The starting design was a nanobody of 122 residues, modelled against a bacterial ferredoxin.

Target sequence: MSEEVQAKKIVVDQDICIGCGGCVSVAPDYFELNDEGKSVVIKEYNESDQKLIEEAITACPVQAISLE

Starting nanobody: QVQLVESGGGVVQAGGSLRLSCAASGSIAHILYMAWYRQAPGNVRRLVAAIVMDNGNINYEDSVRGRFTISRDNAENTVSLQMNSLKPEDTAIYYCNVGYIDAYYGRFAHSWGQGTQVTVSS

Predicted complex (target, then binder):
């Protein structure tokens, strides 16, 4: 199977997310709170920001954010 | 720079109750969330419950839902965990955790308590 390099995608699980704001505080270019007070992704993943996104993932106490 | 003062752990029989409390102080501009984690011997530290300090939104681990209640006191920067109907599998070290914006650097940071032992005998 050829290794298709699918651009990794940042995902926020809307059922798990409680809207703490940790990810928004760490990476405000990538996350914002929507009308339900939950984090949503507003920028396509850039690999140059991998460390920043990993920090944002760690800032989430409920582990709602993943990089797929 | 941030201090967490935990209290309330101990030894209790199955079916009993305990209440944990944790107060945060120090160089804090804004608290985003407070949480309780636990770690049984040989296991990783896992989330038990978290509460968003501004809006009161709560997450519980499935195994404690309906038995544990997390609550907040924003005026005192305090979180509590009421643990009812305790089971032997709840035995662990319980850690308080705070996610906050540091007053000095203006950035997100974590802090952890030293942990308090909860032991539930059958």
């Amino acid at each position: 199977m050829s290794e298709e390099v699918q651009a990794k995608k940042i995902v926020v699980d809307q059922d798990i997310c409680i809207g703490c704001g940790g990810c928004v505080s760490v990476a405000p270019d990538y996350f914002e709170l929507n009308d339900e007070g939950k984090s949503v992704v507003i920028k396509e993943y850039n690999e140059s920001d991998q460390k920043l996104i990993e920090e944002a993932i760690t800032a989430c106490p409920v582990q709602a954010i993943s990089l797929e | 720079q941030v201090q967490l003062v935990e209290s309330g752990g101990g030894v209790v029989q199955a079916g009993g109750s305990l209440r944990l409390s944790c107060a945060a102080s120090g160089s804090i501009a804004h608290i985003l969330y407070m949480a309780w984690y636990r770690q049984a011997p040989g296991n990783v530290r896992r989330l038990v419950a978290a509460i968003v300090m501004d809006n009161g939104n709560i997450n519980y681990e499935d195994s404690v839902r309906g038995r544990f209640t997390i609550s907040r006191d924003n005026a005192e920067n305090t979180v509590s965990l009421q643990m009812n109907s305790l089971k032997p599998e709840d035995t662990a070290i319980y850690y308080c955790n705070v996610g906050y914006i540091d007053a000095y650097y203006g950035r997100f940071a974590h802090s952890w308590g030293q942990g308090t032992q909860v032991t539930v005998s059958s």

Nothing here rests on binding measurements; the structures and outcomes are all predictions. Residues are numbered sequentially along each chain, not by an antibody convention, and every mutation was in the binder.

The nanobody sat across target loops and the helices beside them. From CDR1, Y33 lay against target C20 and P61. In CDR2, A50 met target P61, V52 covered target I18, G19 and C20, N57 hydrogen-bonded to the backbone of target I18, and N59 rested on target V62. CDR3 placed F108 against target G22, V26 and A59. The framework also took part, with Y37 bonding to the backbone of target P61 and L47 touching target V62.

The first variant changed M to L at position 53, Y to T at 105 and H to D at 110. Set against its parent, the best design so far, it was about equal in predicted binding. Positions 53 and 105 had no lasting target contact before or after, and D110 gave up only a faint touch on target T58 and A59. Small shifts elsewhere, including a bond from binder N55 to the backbone of target I18, brought no net gain, and the starting design stayed.

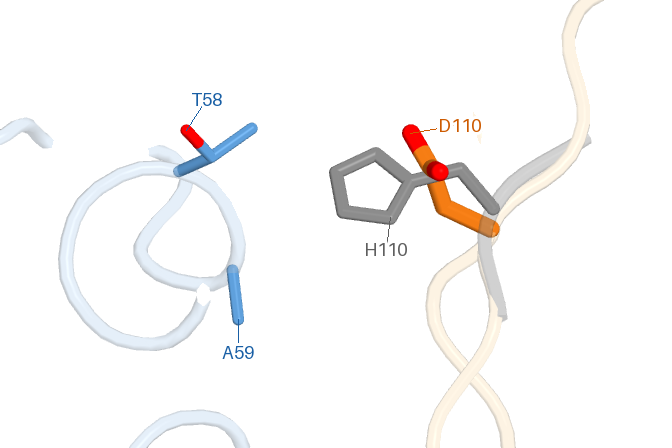
H to D at 110 beside target T58 and A59, with the old side chain gray, the new one orange and target residues blue. Dashes in these pictures mark polar contacts in a single prediction; some don't hold up in repeat predictions, and the text doesn't count them.

Changing L to T at position 32, V to I at 52 and N to S at 57 likely diminished binding greatly, according to the model. No reliable pose emerged. The larger isoleucine may have crowded target I18 to C20, and serine may have been too short to keep the asparagine's backbone bond.

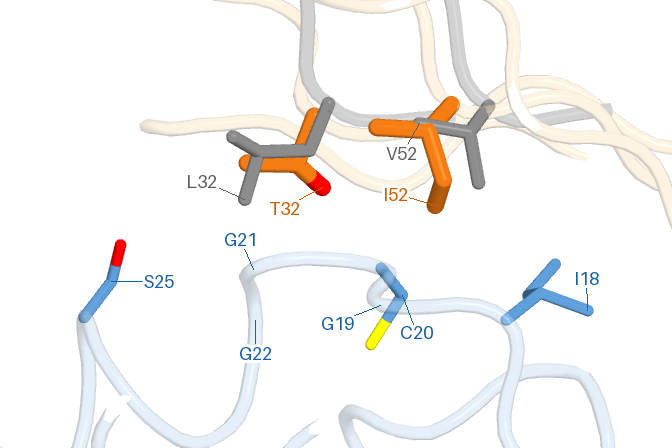
V to I at 52 and L to T at 32, with target I18 through G22 and S25.

The form with L to G at position 32, Y to W at 33 and F to S at 108 performed far worse than the parent in prediction, and could not be placed with confidence. It enlarged the ring against target C20 and P61 and removed the one against target G22, V26 and A59, either of which could have spoiled the fit.

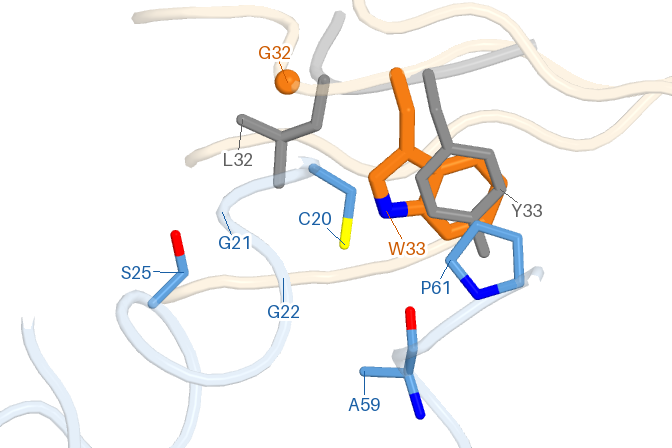
Y to W at 33 and L to G at 32, near target C20, G21, G22 and P61.

With L to F at position 32 and I to N at 101, the next variant was predicted to bind tighter than the parent. Leucine had only grazed target C20, G21 and G22, whereas phenylalanine lay against them and target S25. Glycines leave the backbone exposed, which plausibly suited a flat ring. N101 turned a marginal contact with target S25 into a hydrogen bond, although binder Y37 lost its backbone bond. The two mutations were carried forward together, their shares of the gain unresolved.

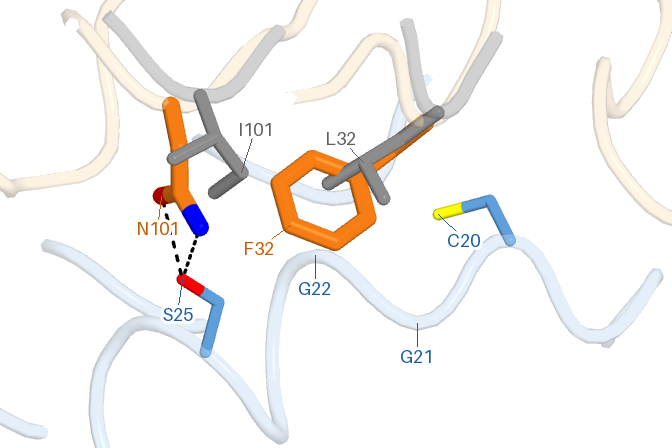
L to F at 32 and I to N at 101, with target C20, G21, G22 and S25.

A variant with F to W at position 32, Y to D at 33 and N to D at 101 was compared with this new parent, and its computed binding was inferior. W32 no longer covered target G22, but both aspartates kept the earlier contacts, and binder H110 gained a bond to the backbone of target A59. Contacts therefore explained little. Added negative charge may have been unwelcome on this acidic target.

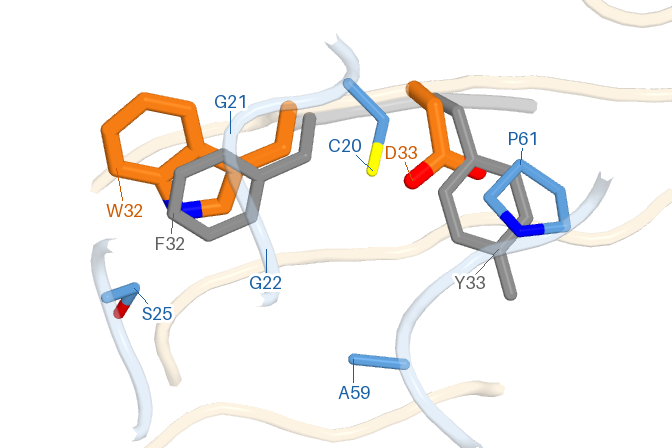
F to W at 32 and Y to D at 33, near target C20, G22, S25 and P61.

By the model's account, N to T at position 57, I to Y at 58 and F to N at 108 likely weakened binding severely. No dependable complex remained to inspect. In the parent, N57 had held target I18, which binder I58 only brushed, and F108 had covered a nonpolar patch that a small amide would probably suit poorly.

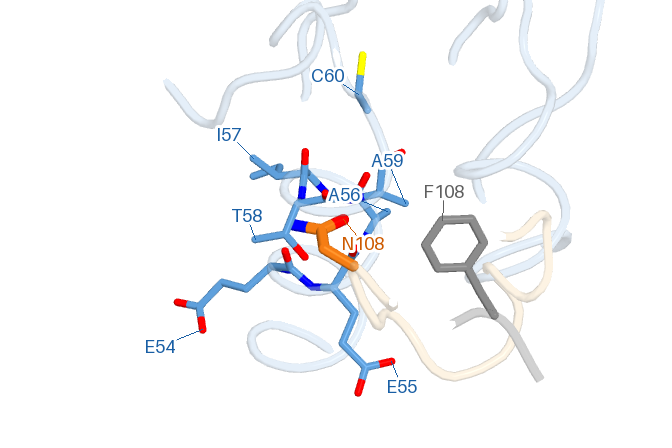
F to N at 108, overlaid on the parent's pose, with target E54 through C60.

The form carrying Y to R at position 33 and N to Y at 55 fared much worse than the parent in the model, and its position was uncertain. A flexible, charged arginine may have been a poor substitute for the ring on target C20 and P61. Tyrosine also added bulk where N55 had skimmed target I18 and G19.

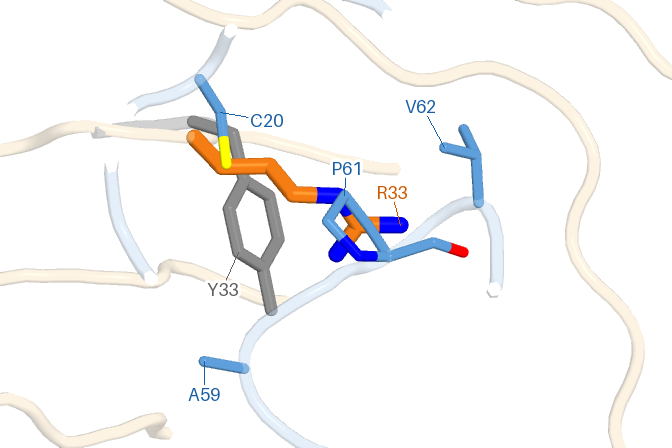
Y to R at 33, overlaid on the parent's pose, with target C20, A59, P61 and V62.

With V to S at position 52, N to L at 55 and F to Y at 108, the variant was expected to bind more tightly than the parent. S52 kept target I18 and C20 but released target G19, which L55 now covered along with target G37. Y108 retained the ring's packing and added a bond to the backbone of target A59, while binder Y37 regained its bond to target P61. A smaller residue at 52 may have let the leucine settle. All three mutations passed into the new parent.

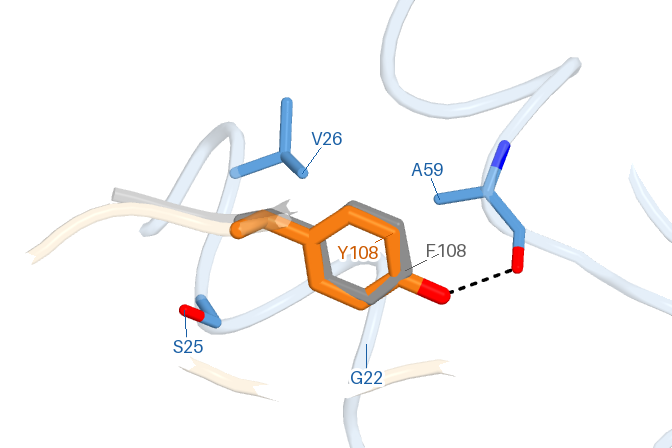
F to Y at 108, with target G22, S25, V26 and A59.

When Y to I at position 33 and L to Q at 55 were set against that parent, predicted binding was far inferior, with no trustworthy pose. Branched isoleucine probably could not reproduce the ring's broad contact with target C20 and P61, and glutamine put a polar group where leucine had met target G19 and G37.

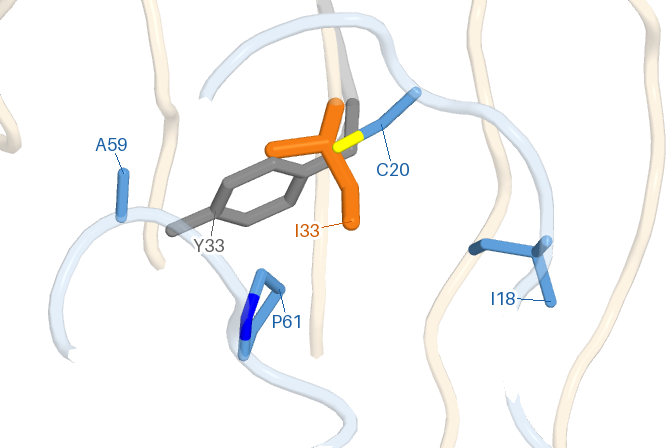
Y to I at 33, with target I18, C20, A59 and P61.

The model indicated that F to Y at position 32, I to P at 51 and L to V at 55 likely reduced binding sharply. It found no convincing arrangement. Binder I51 had hardly touched target I18, but proline could have distorted the strand leading into CDR2. The added hydroxyl at 32 and shorter reach at 55 were also possible causes.

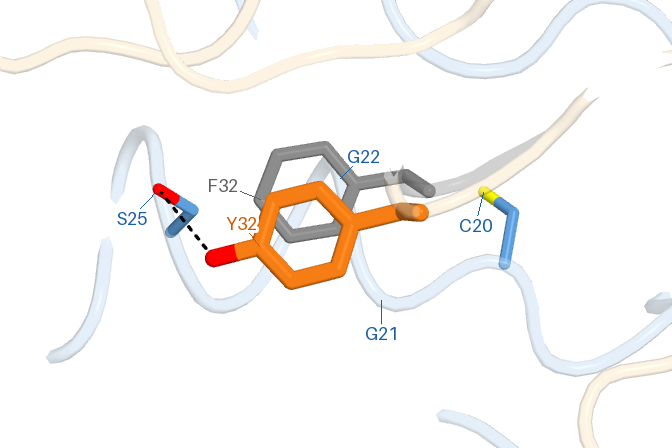
F to Y at 32, with target C20, G21, G22 and S25.

The form with I to E at position 51, N to D at 57 and N to V at 59 performed far below the parent in prediction, and its placement was unresolved. Aspartate lacks the amide hydrogen that N57 may have donated to the backbone of target I18. The variant also added negative charge and altered the side chain resting on target V62.

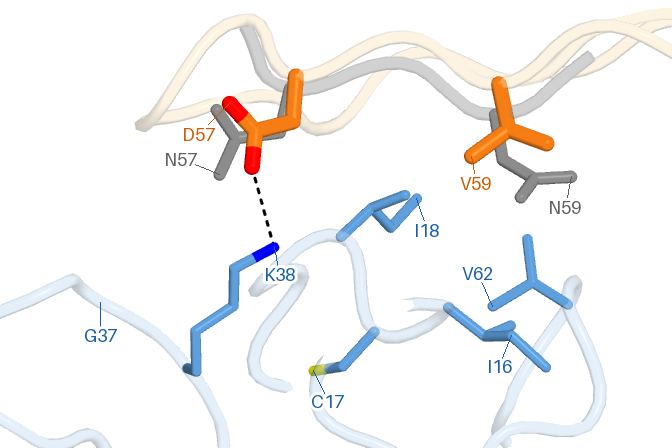
N to V at 59 and N to D at 57, near target I16, I18 and V62.

With N to I at position 57 and Y to F at 108, variant and parent were predicted to bind about the same. Both positions kept their packing but lost their backbone hydrogen bonds. New bonds, from binder S52 to the backbone of target I18 and from binder H110 to that of target T58, may have compensated. The parent was retained.

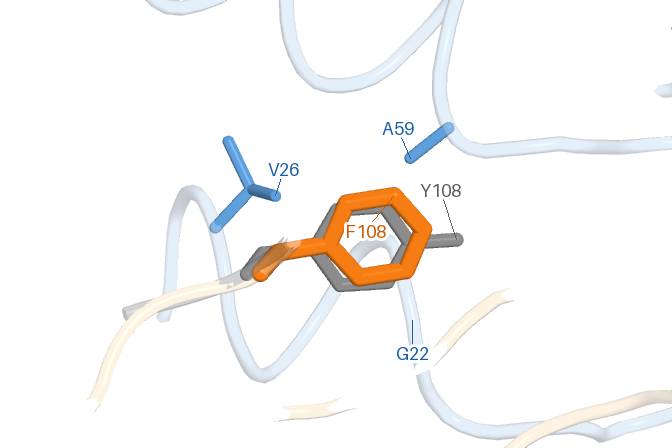
Y to F at 108, with target G22, V26 and A59.

A variant with S to L at position 52, I to K at 58 and N to Y at 59 was weighed against the parent, and its modelled binding was much poorer. Without a reliable pose, crowding was only an inference: leucine needed more room than serine beside target I18 and C20, as did tyrosine in place of asparagine beside target V62.

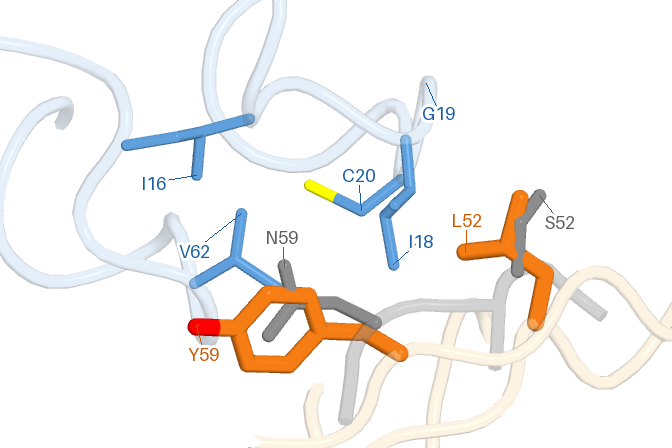
S to L at 52 and N to Y at 59, near target I18, C20 and V62.

According to the model, F to K at position 32, N to L at 59 and Y to R at 108 likely cut binding drastically, and left the pose in doubt. The rings flanking target G22 had both become long cationic chains. Positive charge, even facing an acidic protein, apparently did not make up for the changes in packing.

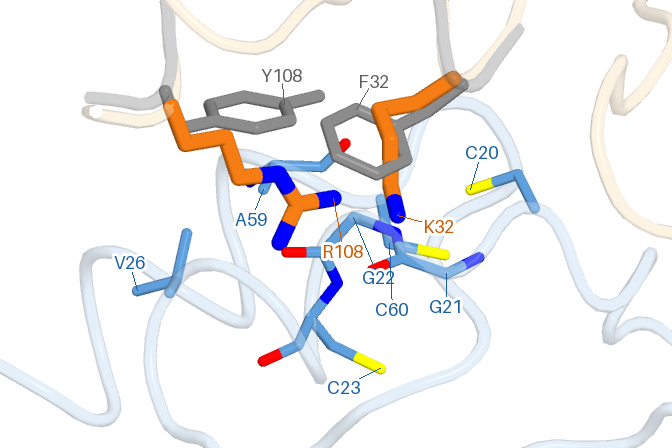
Y to R at 108 and F to K at 32, overlaid on the parent's pose, near target C20, G22, V26 and A59.

The form with F to L at position 32, S to V at 52 and Y to F at 108 did far worse than the parent in prediction. L32 only skimmed the surface that the ring had covered. V52 reclaimed target G19, while the unchanged binder L55 lost target G19 and G37, suggesting that positions 52 and 55 were coupled. F108 kept its packing, and binder Y33 took over bonding to the backbone of target A59.

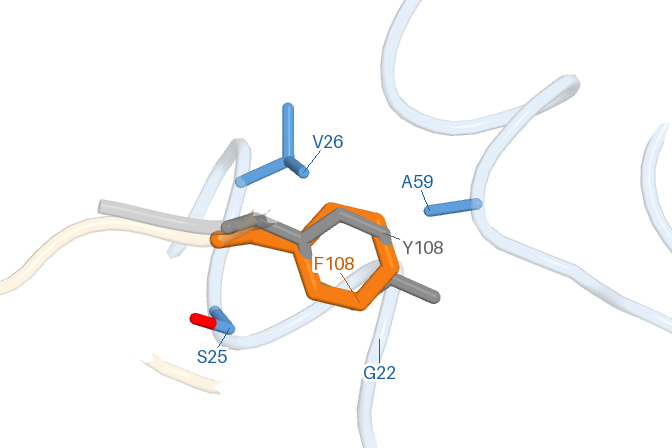
Y to F at 108 beside target G22, S25, V26 and A59.

With S to A at position 52, Y to F at 108 and H to M at 110, the variant was computed to bind tighter than the parent. A52 met target I18 and C20 as serine had, F108 kept its packing without the hydrogen bond, and M110 remained as marginal as histidine near target T58 and A59. The contacts did not explain the gain, though shedding polar groups may have made the interface cheaper to bury. This variant became the parent.

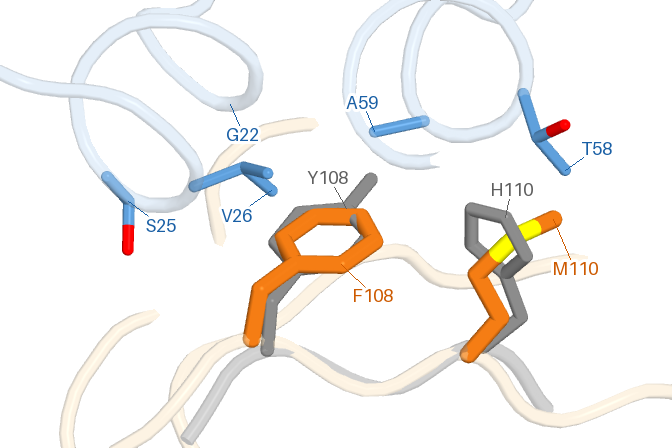
Y to F at 108 and H to M at 110, near target G22, V26, T58 and A59.

Set against it, a variant with F to L at position 32, A to V at 52 and L to N at 55 was far inferior in predicted binding. L32 made only glancing contact with target C20 to G22 and S25. V52 again reached target G19, while N55 scarcely touched that residue and lost target G37. These reversions supported the joint value of the three residues they replaced.

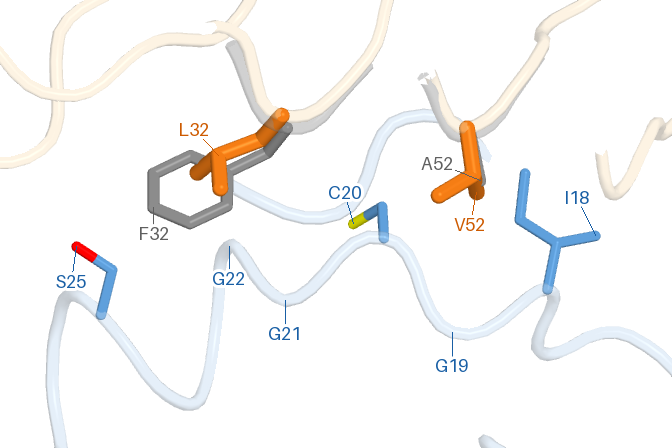
F to L at 32 and A to V at 52, with target I18 through G22 and S25.

The best design thus carried L to F at position 32, V to A at 52, N to L at 55, I to N at 101 and H to M at 110. It was predicted to bind far better than the start, with a confidently modelled interface.

Final nanobody: QVQLVESGGGVVQAGGSLRLSCAASGSIAHIFYMAWYRQAPGNVRRLVAAIAMDLGNINYEDSVRGRFTISRDNAENTVSLQMNSLKPEDTAIYYCNVGYNDAYYGRFAMSWGQGTQVTVSS

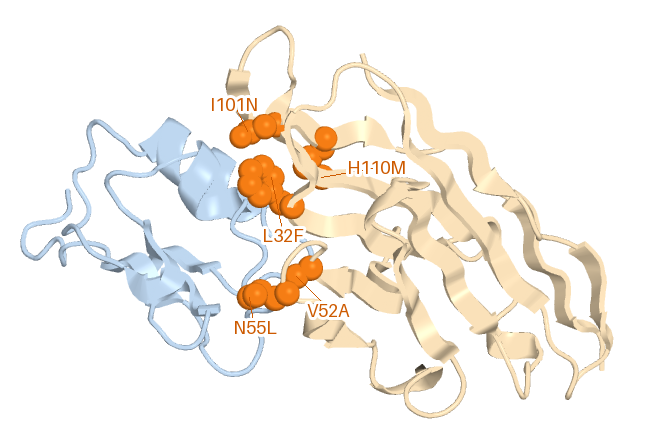
The final complex, with the target pale blue, the binder pale orange and side chains that differ from the start as orange spheres.

For this target, the predictions favored aromatic rings on a surface of small, mostly nonpolar residues: binder F32 over target C20 to G22 and S25, Y33 on target C20 and P61, and F or Y at 108 on target G22, V26 and A59. They favored a small A or S at binder position 52, paired with L55 reaching target G19 and G37, and a neutral hydrogen-bonding partner for target S25 at 101. Binder Y37, L47, A50 and N59 supported the interface around target P61 and V62, while either N or I at 57 could cover target I18.

The disfavored variants replaced Y33, stripped the ring from 32 or 108, enlarged 52, or put charge at the main packing positions. Because mutations always came in groups, those cautions applied most firmly to the combinations tried. Overall, the predictions favored close, uncharged packing more consistently than additional hydrogen bonds.